Biochemist: The target is DNA-directed RNA polymerase subunit Rpo11 from Thermoproteaceae: MPRIKVKSIKLSGDYMEVTVEGEDYTVMSPLLTYILQDPEVEFATFDMDHPLLRNITLKLRTKGKDPLKVLEDAVNRILNDIGELEGKLMPQLGVGNVEAEKGQ

The starting binder is this nanobody: QLQLVESGGGLVQPGGSLRLSCEASGSTSAIEAMAWYRQAPGKQRELVAWILTSGGITYADSVKGRFTISRDNAKNTVYLQMNSLRPEDTAIYYCAAILIVNWRATKHWGKGTPVTVSS

In silico complex, binder last:
Amino acid sequence: MPRIKVKSIKLSGDYMEVTVEGEDYTVMSPLLTYILQDPEVEFATFDMDHPLLRNITLKLRTKGKDPLKVLEDAVNRILNDIGELEGKLMPQLGVGNVEAEKGQ
Amino acid sequence: QLQLVESGGGLVQPGGSLRLSCEASGSTSAIEAMAWYRQAPGKQRELVAWILTSGGITYADSVKGRFTISRDNAKNTVYLQMNSLRPEDTAIYYCAAILIVNWRATKHWGKGTPVTVSS
């Protein structure tokens, strides 16, 4: 169940603002570090509009690369890394459970 | 004010090794990640290796198994051990630091250190 909703995207050349609404801001911090991996990114920032409104605006500027492509690539890298962790961890947890059952 | 100084580049034969160093000085407390990038002549700059202050590491597919990034937090220094070097690794290697201050992430670049792999 996603808890973050995209409210708006404003794109102007090599600059983009994405405003999201949600109850949990923790996913946005990892996204920031993945965005900065792209050498074309100059800066990225999160602005919290108002504590009561729970809006977060991501601001992203590049040296010429499409900022939407940068964001898409960053999200895909996060999803791939989560998938890699799941592939490595979940069989070990399942093997542990199965080992306990089989070791009887 | 953050400064990044790279060293360790040079000329090496294919199959050889080099160790790059990047020392960060000045306002280093806001560093969240350090990384190595490279740029070959006529090519776009690309990520080589990335290390979070928390220890997470990422490598480009082209260097996995050959390059190792590491960090000495006591000296604010990041290293890139480059083994089994190939001519296509020839590039200027740039150190970068990622700073986060007041929810703003910025990238600070070193001046680069050239690496040439040639038979």
């Amino acid at each position: 169940m996603p808890r973050i909703k995209v409210k708006s995207i404003k794109l102007s050349g090599d600059y983009m603002e994405v405003t999201v609404e949600g109850e949990d801001y923790t996913v946005m911090s990892p996204l920031l570090t993945y965005i900065l991996q792209d050498p074309e990114v100059e800066f990225a920032t999160f602005d919290m509009d108002h504590p009561l409104l729970r809006n977060i605006t991501l601001k992203l500027r590049t040296k010429g690369k499409d900022p939407l492509k940068v964001l898409e690539d960053a999200v895909n890298r996060i999803l791939n890394d989560i998938g890699e962790l799941e592939g490595k961890l979940m069989p070990q947890l399942g093997v542990g459970n199965v080992e306990a059952e089989k070791g009887q | 004010q953050l400064q990044l100084v790279e060293s360790g580049g040079g000329l090496v034969q294919p199959g050889g090794s080099l160790r790059l160093s990047c020392e960060a000085s000045g306002s280093t407390s806001a560093i969240e990640a350090m990384a190595w990038y490279r740029q070959a002549p006529g090519k776009q700059r690309e990520l080589v290796a990335w290390i979070l202050t928390s220890g997470g590491i990422t490598y480009a597919d082209s260097v996995k198994g050959r390059f190792t990034i590491s960090r000495d937090n006591a000296k604010n220094t990041v290293y890139l051990q480059m083994n089994s070097l190939r001519p296509e690794d020839t590039a200027i290697y740039y150190c970068a630091a990622i700073l986060i201050v007041n929810w703003r992430a910025t990238k600070h670049w070193g001046k680069g250190t050239p690496v040439t792999v040639s038979s």

Structural biologist: All structures and outcomes here are computed predictions about the interface, not measurements.

Biochemist: Numbering each chain sequentially, the binder's CDR3 residue Thr106 grazes target Leu36, Glu42 and Phe43. Does the p.Thr106Tyr mutant bind more tightly than our starting template?

Structural biologist: No, it is predicted to bind far less tightly. No reliable pose emerges, so I can only suggest that the ring is too bulky here.

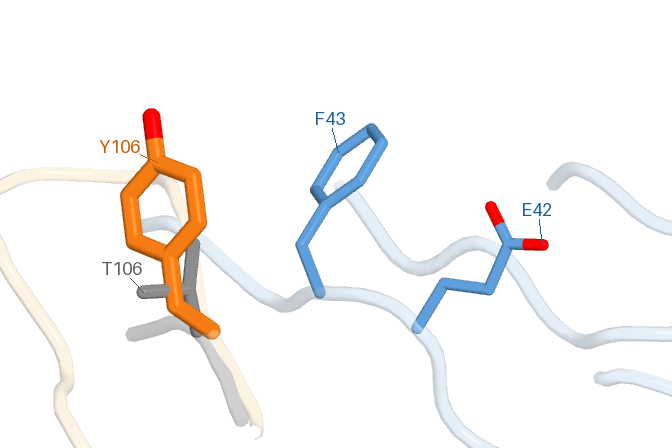
Replacement p.Thr106Tyr, overlaid on the template's pose, with the old side chain gray, the new one orange, and target Glu42 and Phe43 blue. Only one of the repeated predictions is pictured each time, with dashes for its possible hydrogen bonds; only those that persist from model to model count as bonds in the text.

Biochemist: Arg104 in CDR3 rests against target Phe43 and Thr45. Does p.Arg104Val lose or gain affinity?

Structural biologist: Neither, by prediction, so the template stays. Valine keeps the Thr45 contact but not Phe43, and binder Trp109 loses target Pro39. The positive charge seems dispensable.

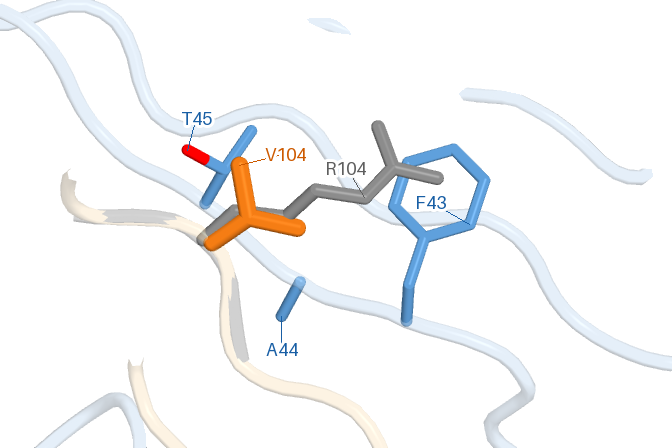
Replacement p.Arg104Val beside target Phe43, Ala44 and Thr45.

Biochemist: Trp103 in CDR3 hydrogen-bonds through its backbone to target Thr45 and Phe46, and leans against Phe46 and Met48. Could p.Trp103Pro boost binding?

Structural biologist: No, predicted binding falls sharply, and the pose is uncertain. Proline lacks an amide hydrogen and constrains the backbone, which probably spoils pairing with the target's strand.

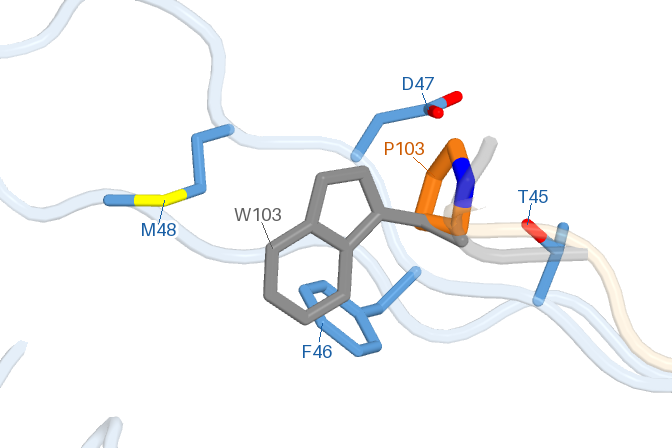
Replacement p.Trp103Pro with target Thr45, Phe46 and Met48.

Biochemist: Ile100 in CDR3 just brushes target Leu32. Quick check on p.Ile100Trp: gain, loss, or wash?

Structural biologist: A large predicted loss. The binder cannot be placed reliably; perhaps tryptophan finds too little room beside the target's helix.

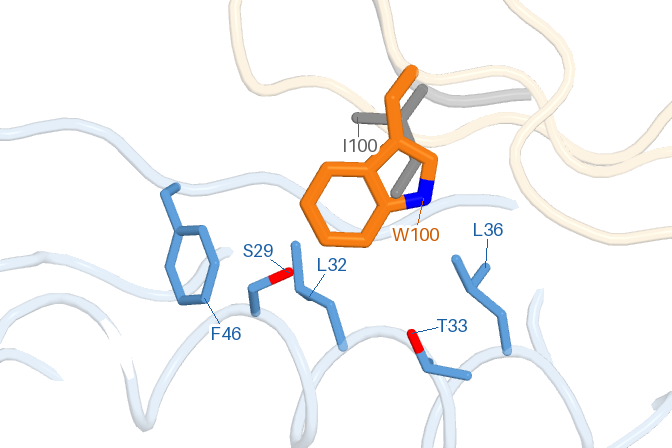
Replacement p.Ile100Trp near target Ser29, Leu32, Thr33 and Leu36.

Biochemist: Back to binder Arg104, lying over target Phe43 and Thr45. Will the target be bound less tightly after p.Arg104Gly?

Structural biologist: Yes, far less tightly in the prediction, with no dependable pose. Since valine is tolerated, the likely trouble is losing the side chain altogether and loosening the backbone.

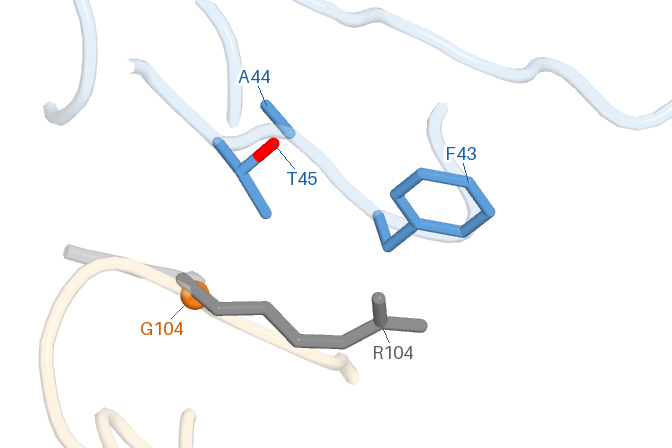
Replacement p.Arg104Gly beside target Phe43, Ala44 and Thr45.

Biochemist: Binder Thr106 only skims target Leu36, Glu42 and Phe43. Gain, loss or no change from p.Thr106Ser?

Structural biologist: A predicted loss, though milder than with tyrosine. The placement is too uncertain to read contacts from. Threonine's small, branched side chain may help hold CDR3 in shape.

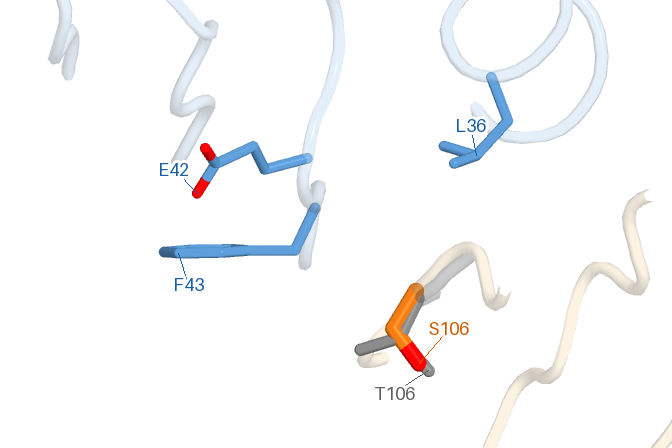
Replacement p.Thr106Ser with target Leu36, Glu42 and Phe43.

Biochemist: Lys107 in CDR3 lies against target Leu36 and hydrogen-bonds to the backbone of Leu36 and Asp38. Does the p.Lys107Tyr mutant bind more tightly than the template?

Structural biologist: No, modelled binding is much weaker, without a trustworthy pose. A rigid, neutral ring probably cannot replace a flexible, charged donor reaching toward backbone carbonyls.

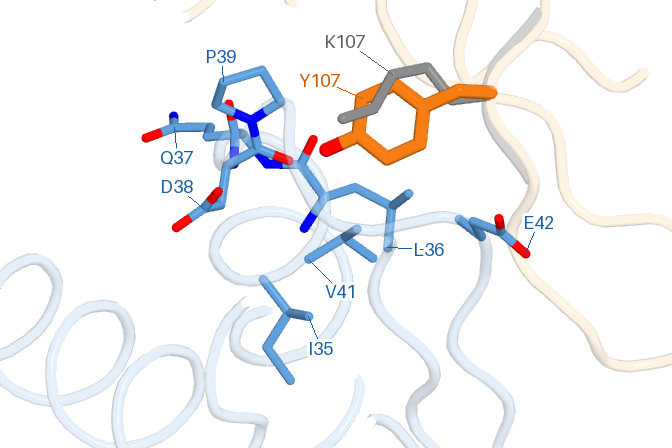
Replacement p.Lys107Tyr, overlaid on the template's pose, near target Leu36, Asp38, Pro39 and Val41.

Biochemist: Thr58 in CDR2 makes glancing contact with target Gln37. Can you tell me whether p.Thr58Asp loses or gains affinity?

Structural biologist: It is predicted to lose a great deal, and its pose is unresolved. A carboxylate may be costly to shield from water here, though so faint an original contact explains little.

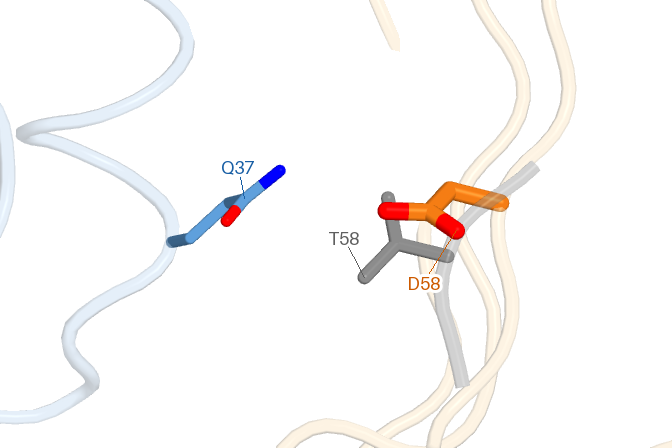
Replacement p.Thr58Asp beside target Gln37.

Biochemist: Take binder Lys107 again, bonded to the target backbone at Leu36 and Asp38. Could p.Lys107Arg boost binding?

Structural biologist: Yes, predicted binding improves, and this mutant becomes the template. Arginine keeps lysine's contacts, adds hydrogen bonds to the backbone of target Pro39 and Val41, and settles against Pro39. Its broad guanidinium group seems well suited to the carbonyls where the helix gives way to a loop.

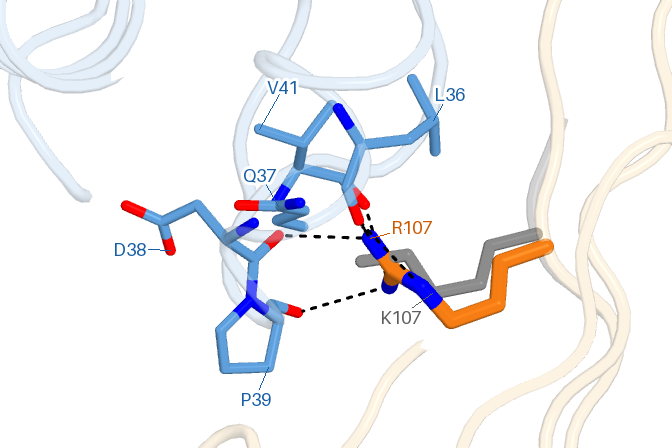
Replacement p.Lys107Arg with target Leu36, Asp38, Pro39 and Val41.

Biochemist: Binder Arg107 now bonds to that backbone and touches target Leu36 and Pro39. Is p.Arg107Ile a gain, a loss, or a wash?

Structural biologist: A heavy computed loss, with no convincing placement. Isoleucine's side chain cannot donate hydrogen bonds, so hydrophobic character alone appears insufficient here.

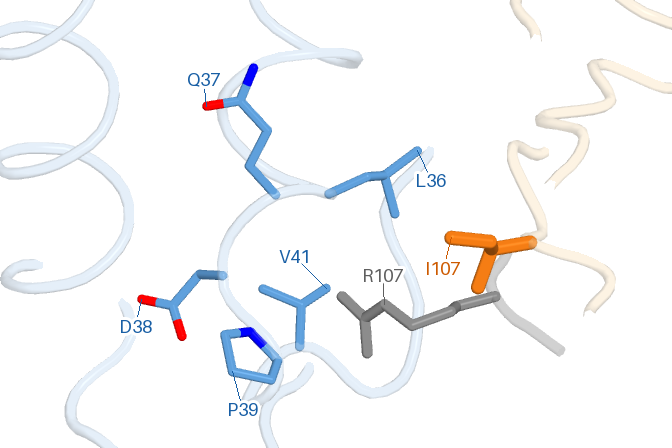
Replacement p.Arg107Ile with target Leu36, Asp38, Pro39 and Val41.

Biochemist: The template still has Arg104 against target Phe43 and Thr45. Will the target be held less tightly after p.Arg104Tyr?

Structural biologist: No, more tightly, according to the prediction, so Tyr104 joins the template. It touches the same residues, but its flat ring plausibly covers them better than a flexible arginine does.

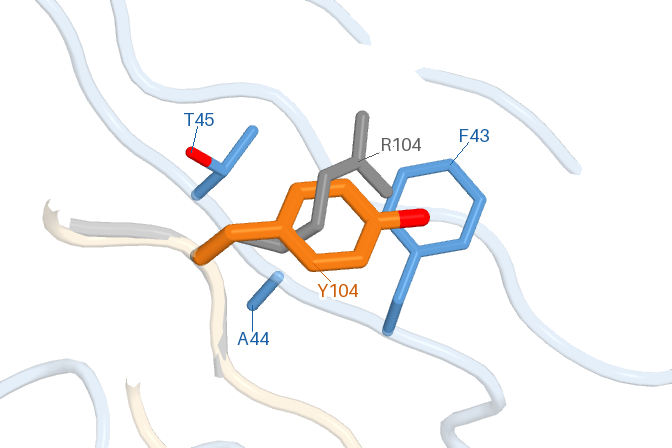
Replacement p.Arg104Tyr beside target Phe43, Ala44 and Thr45.

Biochemist: Binder Thr58 is still just within reach of target Gln37. Gain, loss or no change from p.Thr58Ile?

Structural biologist: A predicted loss. Isoleucine likewise only grazes Gln37, and binder Ala105 even picks up contact with target Leu32, so the contacts don't explain it. Given aspartate's result too, a small, neutral, polar residue may suit this position.

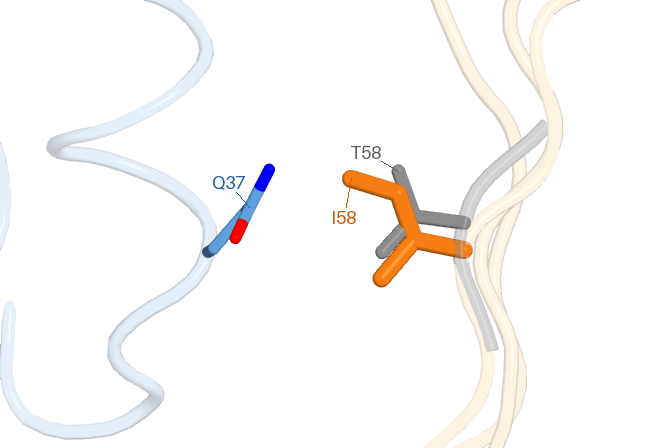
Replacement p.Thr58Ile beside target Gln37.

Biochemist: In this template, Trp103 touches target Phe46, and its backbone bonds to Thr45 and Phe46. Does the p.Trp103Asn mutant bind more tightly?

Structural biologist: Yes, it is predicted to, and it becomes the template. Asparagine preserves those interactions, while binder Ala105 gains contact with target Leu32. Together with proline's result, this suggests that backbone pairing matters more here than a large ring, though the source of the gain is unclear.

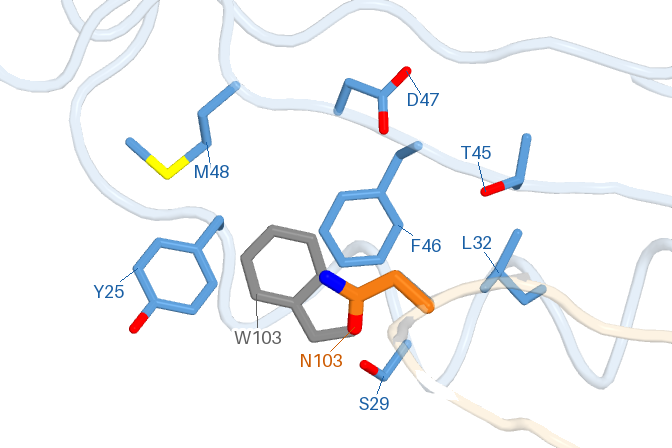
Replacement p.Trp103Asn near target Leu32, Thr45, Phe46 and Met48.

Biochemist: Ala105 in CDR3 nestles against target Leu32 and Leu36 and pairs backbone to backbone with Ala44. Does p.Ala105Val lose or gain affinity?

Structural biologist: It loses substantially in the prediction. Valine keeps those contacts, but binder Ile98 loses target Leu36, and binder Arg107 loses its bond to target Asp38. The extra methyl groups probably wedge the surfaces apart.

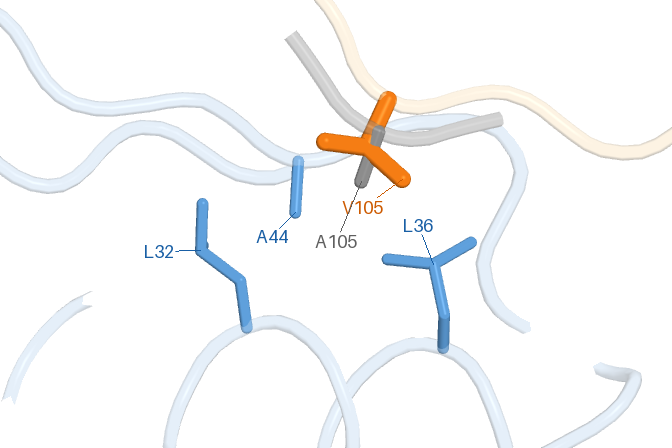
Replacement p.Ala105Val with target Leu32, Leu36 and Ala44.

Biochemist: Binder Tyr104 covers target Phe43 and Thr45. With Asn103 now beside it, could the reversal p.Tyr104Arg boost binding?

Structural biologist: No, it is expected to reduce binding, so tyrosine stays. Arginine reaches the same residues, but the backbone bond from binder Asn103 to target Thr45 disappears. Tyrosine may therefore also steady the neighbouring backbone.

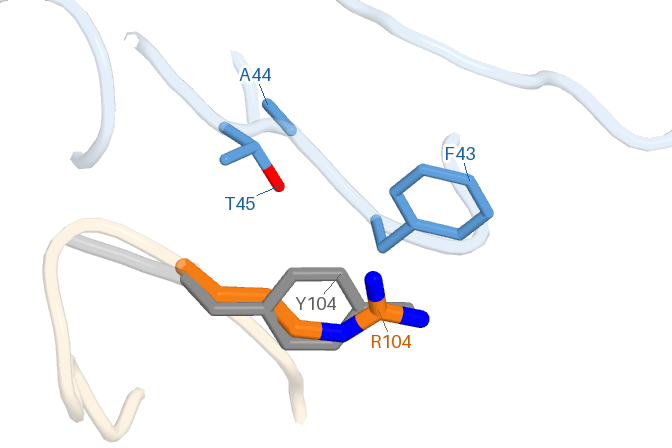
Replacement p.Tyr104Arg beside target Phe43, Ala44 and Thr45.

Biochemist: Ile98 in CDR3 sits against target Leu36. Quick check on p.Ile98Leu: gain, loss, or wash?

Structural biologist: A predicted wash, so the template keeps isoleucine. Leucine touches target Thr33 as well as Leu36, but either hydrophobic shape seems adequate.

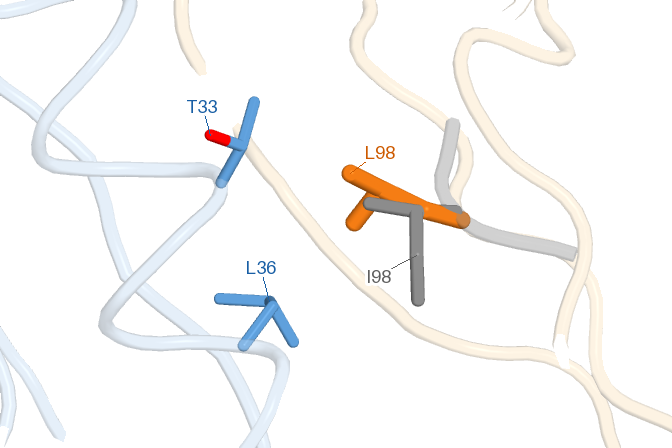
Replacement p.Ile98Leu with target Thr33 and Leu36.

Biochemist: Which design comes out best overall?

Structural biologist: The one carrying p.Trp103Asn, p.Arg104Tyr and p.Lys107Arg. It is predicted to bind far better than the starting nanobody, with a confidently modelled interface. Its sequence is: QLQLVESGGGLVQPGGSLRLSCEASGSTSAIEAMAWYRQAPGKQRELVAWILTSGGITYADSVKGRFTISRDNAKNTVYLQMNSLRPEDTAIYYCAAILIVNNYATRHWGKGTPVTVSS

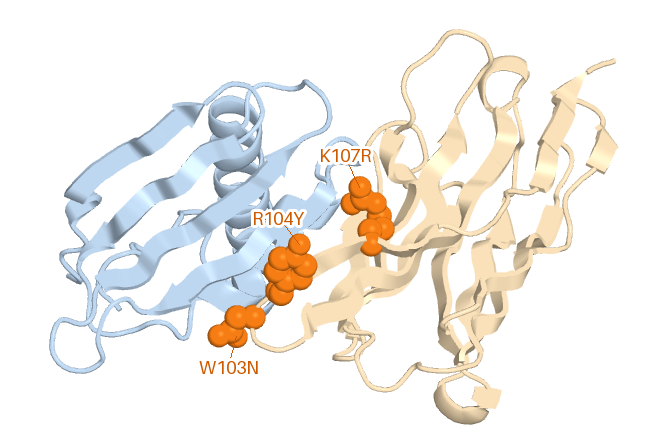
The whole final complex, with the target pale blue, the binder pale orange, and the side chains from p.Trp103Asn, p.Arg104Tyr and p.Lys107Arg as orange spheres.

Biochemist: So what does this target want from a binder?

Structural biologist: The predictions favor a CDR3 whose backbone, at positions 103 and 105, pairs with the target's strand at Phe46 and Ala44. Asparagine serves well at 103, and an aromatic tyrosine at 104 covers target Phe43 and Thr45. Position 105 suits a tiny alanine against target Leu32 and Leu36. At 107, arginine offers a long, charged hydrogen-bond donor to the target backbone from Leu36 to Val41.

Around that core, binder Ile98, Ile100, Trp50 and Leu52 supply hydrophobic surface against the target's helix. Framework Tyr37 hydrogen-bonds to the backbone at the helix's end and, with binder Arg45, Leu47 and Trp109, cradles target Gln37 and Pro39. Of these supporting positions, only 98 and 100 are probed by replacements.

The predictions disfavor proline at 103, glycine at 104, extra bulk at 100, 105 or 106, and tyrosine or isoleucine at 107. They also favor keeping threonine at 58 and 106: a residue that makes little contact is not necessarily free to change.